# A nanobody against a strand edge of Roundabout 1

An exposed β-strand poses a mixed chemical problem. Its backbone offers hydrogen bonds only to a well-aligned partner, while its side chains place charge and hydrophobic surface close together. The site here, on Roundabout 1 from Desmophyllum pertusum, combines such a strand with nearby strand and loop residues.

Target sequence: MAVPPQFTETLDRVIKVTYNSVASISCRVFGFPAPTIVWSRGLVSLPQGRTTITNGTLNISNFSPQDSGTYQCKATNKLGYVRALTTLIYAKPGKNQ

Starting nanobody: QVQLVESGGGLVQPGGSLRLSCVDSRSTSPPIYMNWYRQAPGKERELVAALIFDGTTTYADSVKGRFTISRDNAKNTVYLQMRDLKPEDTAVYYCNLMKGWQDSGRPWGQGTQVTVSS

A model of the two together, with the target as the first chain:
């Protein structure tokens, strides 16, 4: 009994990465067989040495202005795919802390 | 529902040029993310060019400087201009469009064949 991939939560269109410089974005999907989840930024590499992907969650440590951009999560199984875009924007640390 | 028709492939000699077209005949809204993929026999499908709504383009290293992705929203058409074609560019080329910030799809359609041979 196969089920095509489906998002279980909506991915925010824009995510501001502030405070402590860690970006964490989750791509939550359901499907059977379990979908393969791939994060990408077009043909630009994900930040080398600073990116981990675990259970569909993209983590970028030490997020910096050049990491800003539009990222894609694509979840695929043999029945099809779902995909979503999110734009990560570096926001300067708050001034009133 | 997006229905895409790729065209413009053919047989060319090395060094030649082709312009591929991708038309979405069923939708009037402009796409926000546009891609060209290719698949050579026995190889995995690979992304070769991407164009984002803000005009940002990215290319695979193997095609940089030779391929240009563009769009004409009035014609609801996305293009891949290929110049200085090489035998390793031989593949079926597929376009792929996103009209919203998320979508879903089925496995790939027919694509358009590009063959680069003497």
């Amino acid at each position: 009994m196969a089920v095509p991939p489906q998002f279980t939560e909506t991915l925010d269109r824009v995510i501001k990465v502030t405070y402590n410089s860690v970006a964490s974005i989750s791509c939550r999907v359901f499907g059977f067989p379990a979908p393969t989840i791939v994060w990408s930024r077009g043909l630009v590499s994900l930040p080398q040495g600073r990116t981990t992907i675990t259970n569909g969650t993209l983590n970028i440590s030490n997020f910096s202005p050049q990491d800003s951009g539009t990222y894609q999560c694509k979840a695929t199984n043999k029945l099809g795919y779902v995909r979503a875009l999110t734009t990560l924007i570096y926001a300067k640390p708050g001034k009133n802390q | 529902q997006v229905q895409l028709v790729e065209s413009g492939g053919g047989l060319v000699q090395p060094g030649g040029s082709l312009r591929l077209s991708c038309v979405d005949s069923r939708s009037t809204s402009p796409p926000i993310y546009m891609n060209w993929y290719r698949q050579a026999p026995g190889k995995e499908r690979e992304l070769v060019a991407a164009l984002i709504f803000d005009g940002t383009t990215t290319y695979a290293d193997s095609v940089k400087g030779r391929f240009t992705i563009s769009r004409d929203n009035a014609k609801n058409t996305v293009y891949l201009q290929m110049r200085d074609l090489k035998p390793e560019d031989t593949a079926v080329y597929y376009c792929n469009l996103m009209k919203g910030w998320q979508d879903s799809g089925r496995p790939w359609g027919q694509g358009t064949q590009v063959t680069v041979s003497s």

All structures are computer models, and every binding effect is predicted from them rather than measured.

At the start, the binder's CDR3 loop runs alongside the strand, with Trp101, Asp103 and Gly105 pairing backbone to backbone with target Leu85, Arg83 and Tyr81, respectively. CDR1 rests against target Leu85, and CDR2 reaches target Thr70, Leu43 and Val44. Each design is built from and compared with the working design, meaning the best so far. Residues belong to the binder unless marked as the target's.

## CDR3 beside target Tyr81 and Arg83

Design 1 changes Ile52 to Pro, Leu97 to Glu and Arg106 to Tyr. The predicted effect on affinity is detrimental, and the starting sequence stays. Pro52 still meets target Thr70, and Glu97 keeps its backbone hydrogen bond to target Arg83. Where Arg106 grazes target Tyr81, tyrosine grazes target Leu79, Gly80 and Tyr81. These similar contacts do not explain the loss.

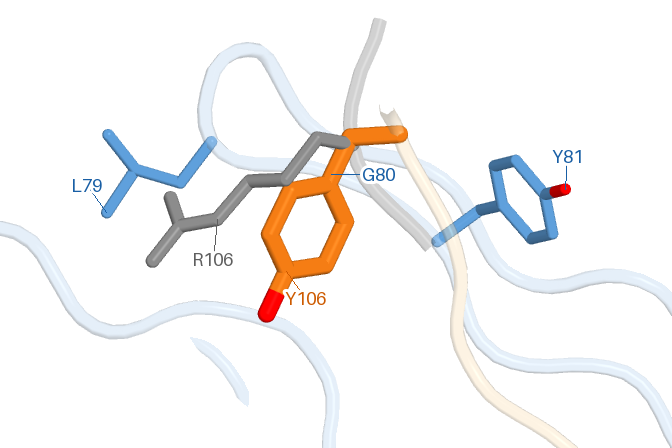
Arg106 to Tyr, with the old side chain gray, the new one orange, and target Leu79, Gly80 and Tyr81 blue. Each close-up shows one of several predicted models, with close polar atoms joined by dashes; the description keeps to bonds found in a majority of the models.

Design 2 changes Gly105 to Asn. The modelled interface is likely far better than that of the working design, and the change is carried forward. Glycine offers only backbone pairing with target Tyr81. Asparagine preserves this, lies against target Gly80 and adds a side-chain hydrogen bond to the backbone of target Tyr81, which the backbone of Arg106 now also engages. A short amide side chain seems to fasten this end of the paired strands.

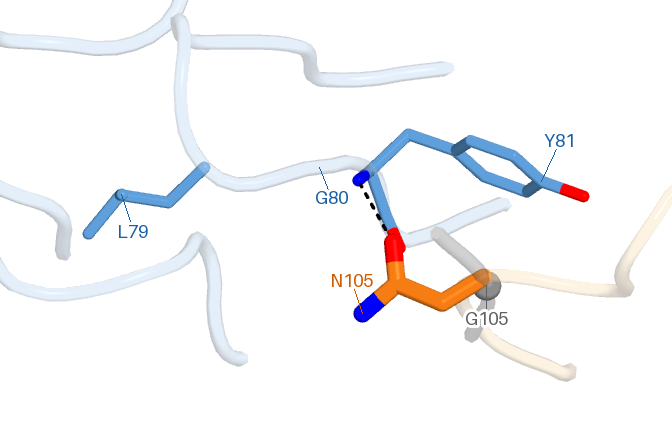
Gly105 to Asn beside target Leu79, Gly80 and Tyr81.

Design 3 changes Tyr33 to Met, Tyr59 to Val and Asp103 to Glu. Its affinity is estimated to be lower than that of the working design, so it is set aside. The changed positions keep their contacts, including the salt bridge from position 103 to target Arg83. Elsewhere, Leu47 gains contact with target Gly42 and Met98 with target Ala84, but Ile52 leaves target Thr70 and Thr58 loses its hydrogen bond to target Leu43. A loosened CDR2 may be the cost, though no single change can be blamed.

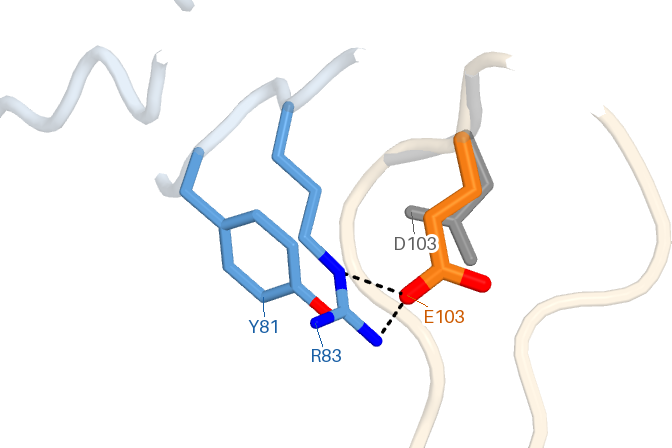
Asp103 to Glu beside target Tyr81 and Arg83.

Design 4, Ile52 to Val with Arg106 to Met, is worth a look because it is predicted to improve binding. Both changes are kept. Valine sits against target Thr70 as isoleucine does, and methionine retains the backbone hydrogen bond to target Tyr81, so the contacts offer no clear reason. Removing a positive charge near target Arg83 might help, but the two changes are not separated.

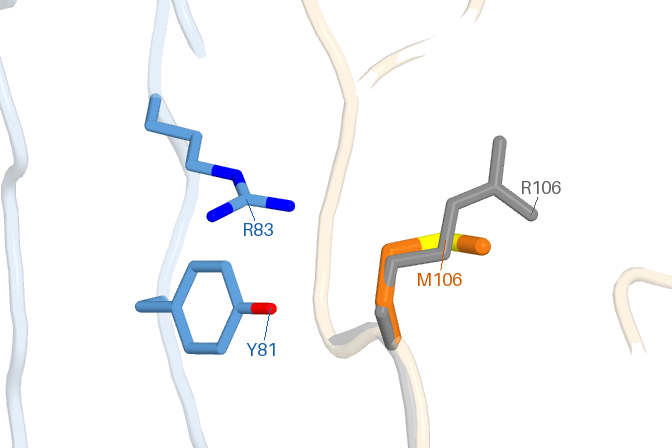
Arg106 to Met beside target Tyr81 and Arg83.

## The strand face from target Val82 to Thr87

Design 5 changes Phe53 to Tyr. With this in place, the target is expected to be engaged about as well as by the working design, which stays. Phenylalanine only skims target Thr70 and Thr87, whereas tyrosine makes a hydrogen bond to target Thr87. An exposed hydroxyl must give up water to form such a bond, which may leave little net gain.

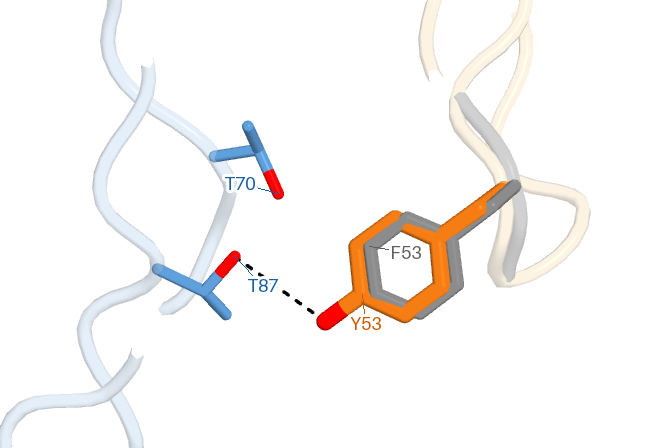
Phe53 to Tyr beside target Thr70 and Thr87.

Design 6 changes Ile32 to Leu, Tyr33 to Phe and Asp103 to Glu. The computed effect on affinity is strongly detrimental, and nothing is kept. Leu32 largely withdraws from target Leu85, while Phe33 stays against it. Glu103 retains the salt bridge and adds a hydrogen bond to target Tyr81, but the backbone of Leu97 loses its bond to target Arg83. Poorer hydrophobic fit and the longer acid could both contribute.

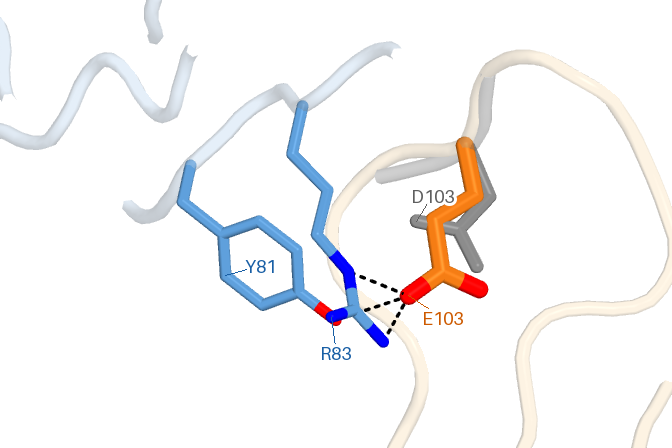
Asp103 to Glu with target Tyr81 and Arg83.

Design 7 changes Ser104 to Arg. The modelled interface is likely about equal to that of the working design, so serine stays. Both residues contact target Val82, and arginine also reaches the backbone of target Pro5 with a hydrogen bond. The cost of ordering a long, flexible side chain may cancel that addition.

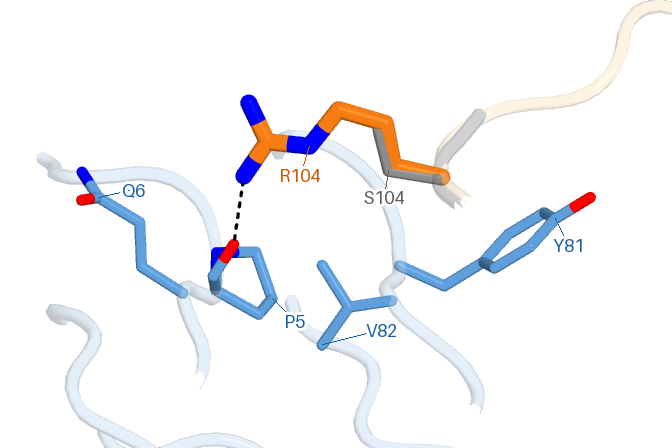
Ser104 to Arg beside target Pro5, Gln6, Tyr81 and Val82.

Design 8 changes Tyr33 to Trp, Thr58 to Trp and Asn96 to Glu. Its affinity is estimated to be far below that of the working design, and it is dropped. Trp33 adds contact with target Thr70, and Glu96 replaces a hydrogen bond to target Arg83 with a salt bridge. However, Trp58 gives up the hydrogen bond to target Leu43 and the contact with target Val44, and Leu97 loses its backbone bond to target Arg83. Added bulk and charge apparently cannot make up for these losses.

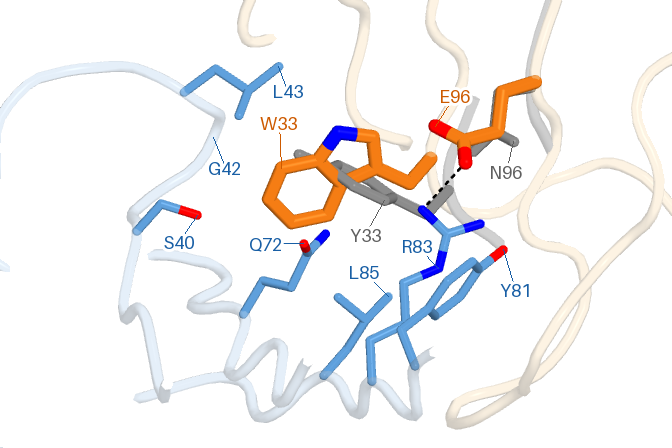
Tyr33 to Trp and Asn96 to Glu, with target residues including Leu43, Gln72, Arg83 and Leu85.

Design 9, Phe53 to Pro, merits a look because it is predicted to impair binding. It is not kept. Proline sits more firmly against target Thr70 than phenylalanine does, so the contacts do not account for the result. Its constrained backbone may suit CDR2 poorly.

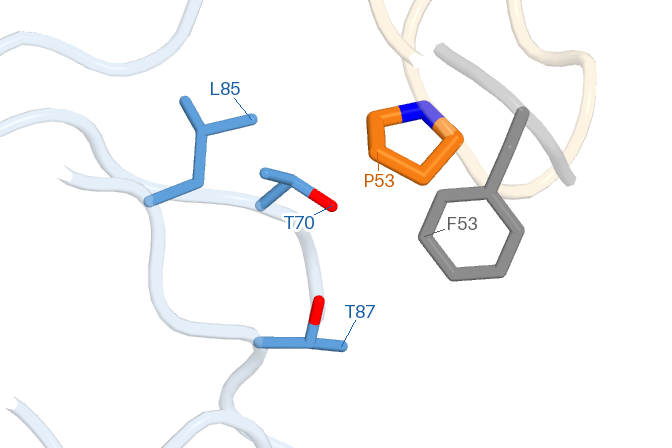
Phe53 to Pro beside target Thr70, Leu85 and Thr87.

Design 10 changes Ile32 to Met and Gly100 to Ile. With these in place, predicted engagement is worse than for the working design, which stays. Met32 only brushes target Leu85, and position 100 loses its faint contact with the same residue. As in design 6, replacing Ile32 loosens this patch, suggesting that its β-branched shape matters.

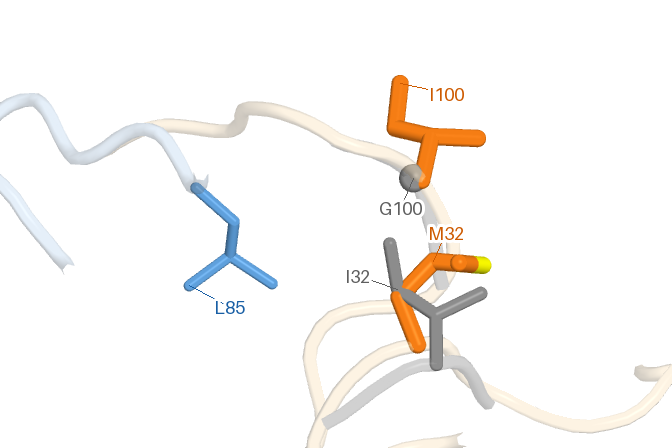
Ile32 to Met and Gly100 to Ile around target Leu85.

## The flanks at target Gly80 and Leu43

Design 11 changes Ile32 to Leu, Asn105 to Tyr and Met106 to Pro. The expected effect on affinity is detrimental, and the changes are dropped. Leu32 again falls away from target Leu85. Tyr105 touches target Pro4 and Gly80 and keeps the backbone pairing, but lacks asparagine's side-chain hydrogen bond. Pro106, which has no backbone NH, rests on target Tyr81 without methionine's bond to it. Any of these losses could contribute.

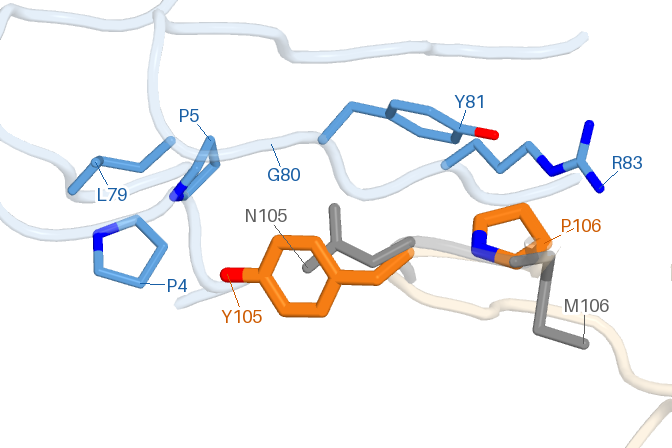
Asn105 to Tyr and Met106 to Pro, with target residues including Pro4, Gly80 and Tyr81.

Design 12 changes Phe53 to Tyr, Thr58 to Ser and Gly100 to Lys. The modelled interface is likely better than that of the working design, and all three are carried forward. Tyr53 gains the hydrogen bond to target Thr87. Ser58 still touches target Leu43 and bonds to its backbone, but releases target Val44, while Lys100 finds no lasting partner. Since Tyr53 alone is neutral in design 5, the gain presumably involves the other changes, in a way the contacts do not reveal.

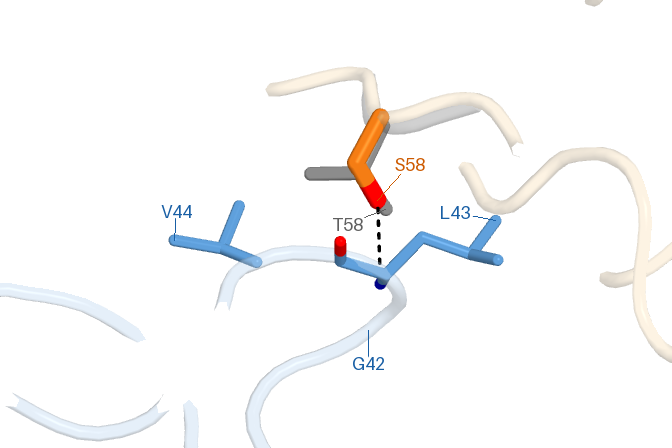
Thr58 to Ser beside target Gly42, Leu43 and Val44.

Design 13 changes Asn105 to Gly. Its affinity is estimated to be lower than that of the working design, so asparagine stays. Backbone pairing with target Tyr81 survives, but the side-chain hydrogen bond and the contact with target Gly80 disappear. This reversal of design 2 supports a role for the asparagine side chain itself.

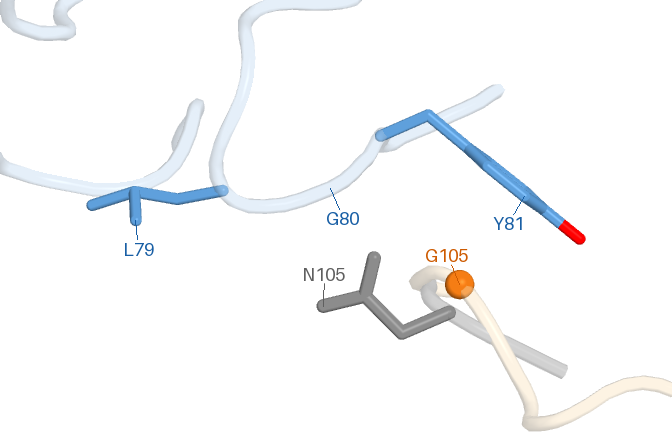
Asn105 to Gly beside target Leu79, Gly80 and Tyr81.

## CDR2 and CDR3 across the target sheet

Design 14, Tyr53 to Met with Ser104 to Glu, is worth noting because it is predicted to impair binding severely. Neither change is kept. Met53 loses the bond to target Thr87, Glu104 leaves target Val82 for glancing contact with target Tyr81 and Arg83, and the binder settles in a shifted position. Arginine is tolerated at 104, so if this position is responsible, negative charge is a likelier cause than length.

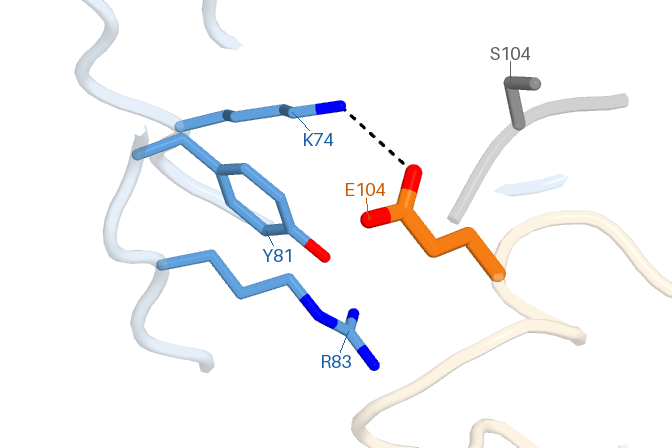
Ser104 to Glu near target Lys74, Tyr81 and Arg83, with the old binder laid onto the new pose.

Design 15 changes Val52 to Ile, Thr57 to Ala and Asn105 to Gly. With these in place, modelled engagement is far worse than for the working design, which stays. Position 52 still meets target Thr70, and position 57 has no stable contact in either form. Gly105 loses the same contacts as in design 13, and the bonds from Tyr53 to target Thr87 and from Met106 to target Tyr81 also go. The larger drop suggests that the CDR2 changes add to the damage indirectly.

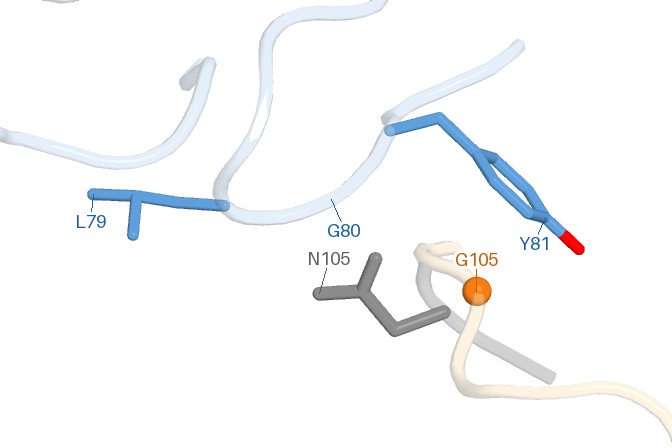
Asn105 to Gly with target Leu79, Gly80 and Tyr81.

Design 16 changes Tyr53 to Asn and Asp103 to Ala. The predicted effect on affinity is strongly detrimental, and both are dropped. Asn53 does not reach target Thr87, and Ala103 loses the salt bridge, packing and backbone pairing with target Arg83. The binder moves, parting Leu97 from target Arg83 and Ser104 from target Val82. The aspartate may hold CDR3 in register, although this pair does not isolate it.

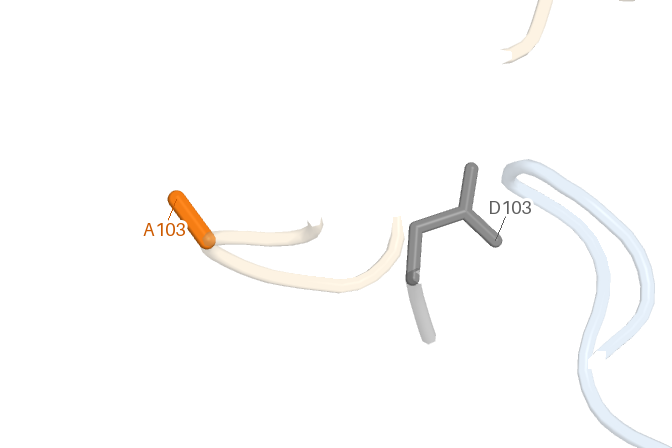
Asp103 to Ala, with the old binder laid onto the new pose and no target residue near enough to draw.

Design 17 changes Ser58 to Val, Met98 to Glu and Trp101 to Glu. The modelled interface is likely far worse than that of the working design, and it is set aside. The binder docks differently, with Val58 against target Val14 instead of target Leu43. Glu98 forms a salt bridge with target Arg83, but Glu101 loses tryptophan's packing against target Arg13 and Leu85, along with its backbone pairing. Extra acids seem a poor exchange for that broad aromatic surface.

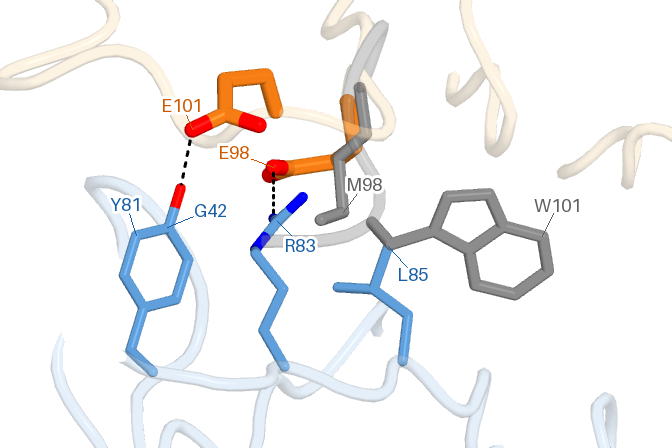
Met98 to Glu and Trp101 to Glu near target Gly42, Tyr81, Arg83 and Leu85, with the old binder laid onto the new pose.

Design 18 changes Asp103 to Ser. Its affinity is estimated to be lower than that of the working design, so aspartate stays. Serine preserves backbone pairing with target Arg83 but loses the salt bridge and side-chain packing. Leu97 also releases target Arg83, and Ser104 releases target Val82, suggesting that the charge pair steadies the surrounding loop.

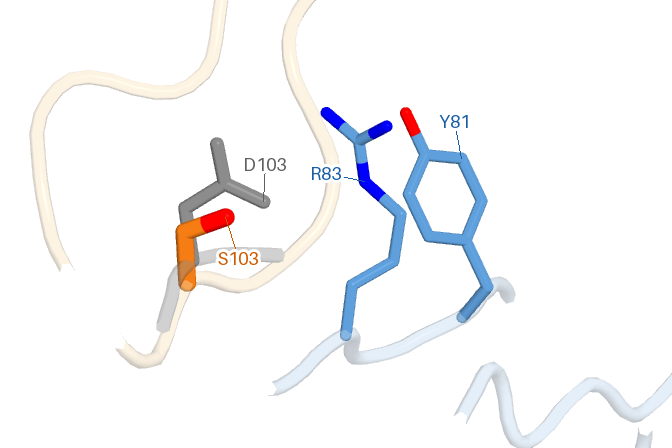
Asp103 to Ser beside target Tyr81 and Arg83.

## The whole interface

Design 12 is the best overall, with a confidently modelled interface and predicted binding far better than at the start. It carries Ile52 to Val, Phe53 to Tyr, Thr58 to Ser, Gly100 to Lys, Gly105 to Asn and Arg106 to Met.

Final nanobody: QVQLVESGGGLVQPGGSLRLSCVDSRSTSPPIYMNWYRQAPGKERELVAALVYDGTTSYADSVKGRFTISRDNAKNTVYLQMRDLKPEDTAVYYCNLMKKWQDSNMPWGQGTQVTVSS

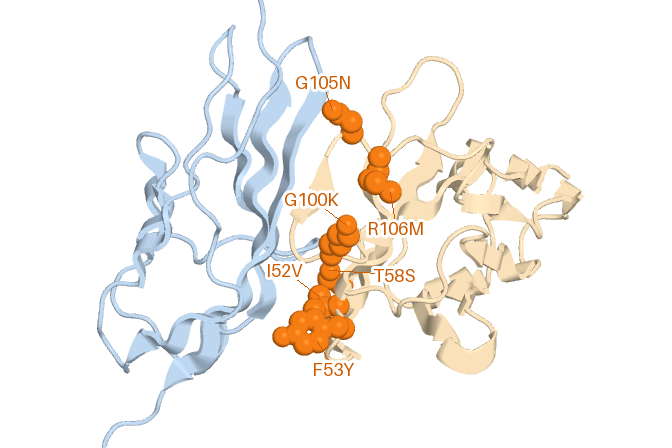
The final complex, with the target pale blue, the binder pale orange and side chains that differ from the start as orange spheres.

The predictions favor a CDR3 that pairs with the target strand from Tyr81 to Leu85 and reinforces that pairing with short polar side chains. The clearest cases are Asn105, bonding to the backbone of target Tyr81, and Asp103, meeting the charge of target Arg83.

On the weaker evidence of combined changes, they favor hydrophobic cover of target Leu85 by Ile32, Tyr33, Met98 and Trp101, a small hydroxyl side chain at 58 for the backbone of target Leu43, and Val52 together with Met106. Tyr53 reaches target Thr87 but brings no predicted gain alone, and position 104 accepts serine or arginine.

They disfavor proline at 53, glycine at 105 and loss of the acid at 103. Every design that replaces Ile32 or puts glutamate into CDR3 is also predicted to bind worse, though always alongside other changes. In these models, preserving the strand pairing and the fit around target Leu85 appears to matter more than adding a salt bridge or a larger side chain.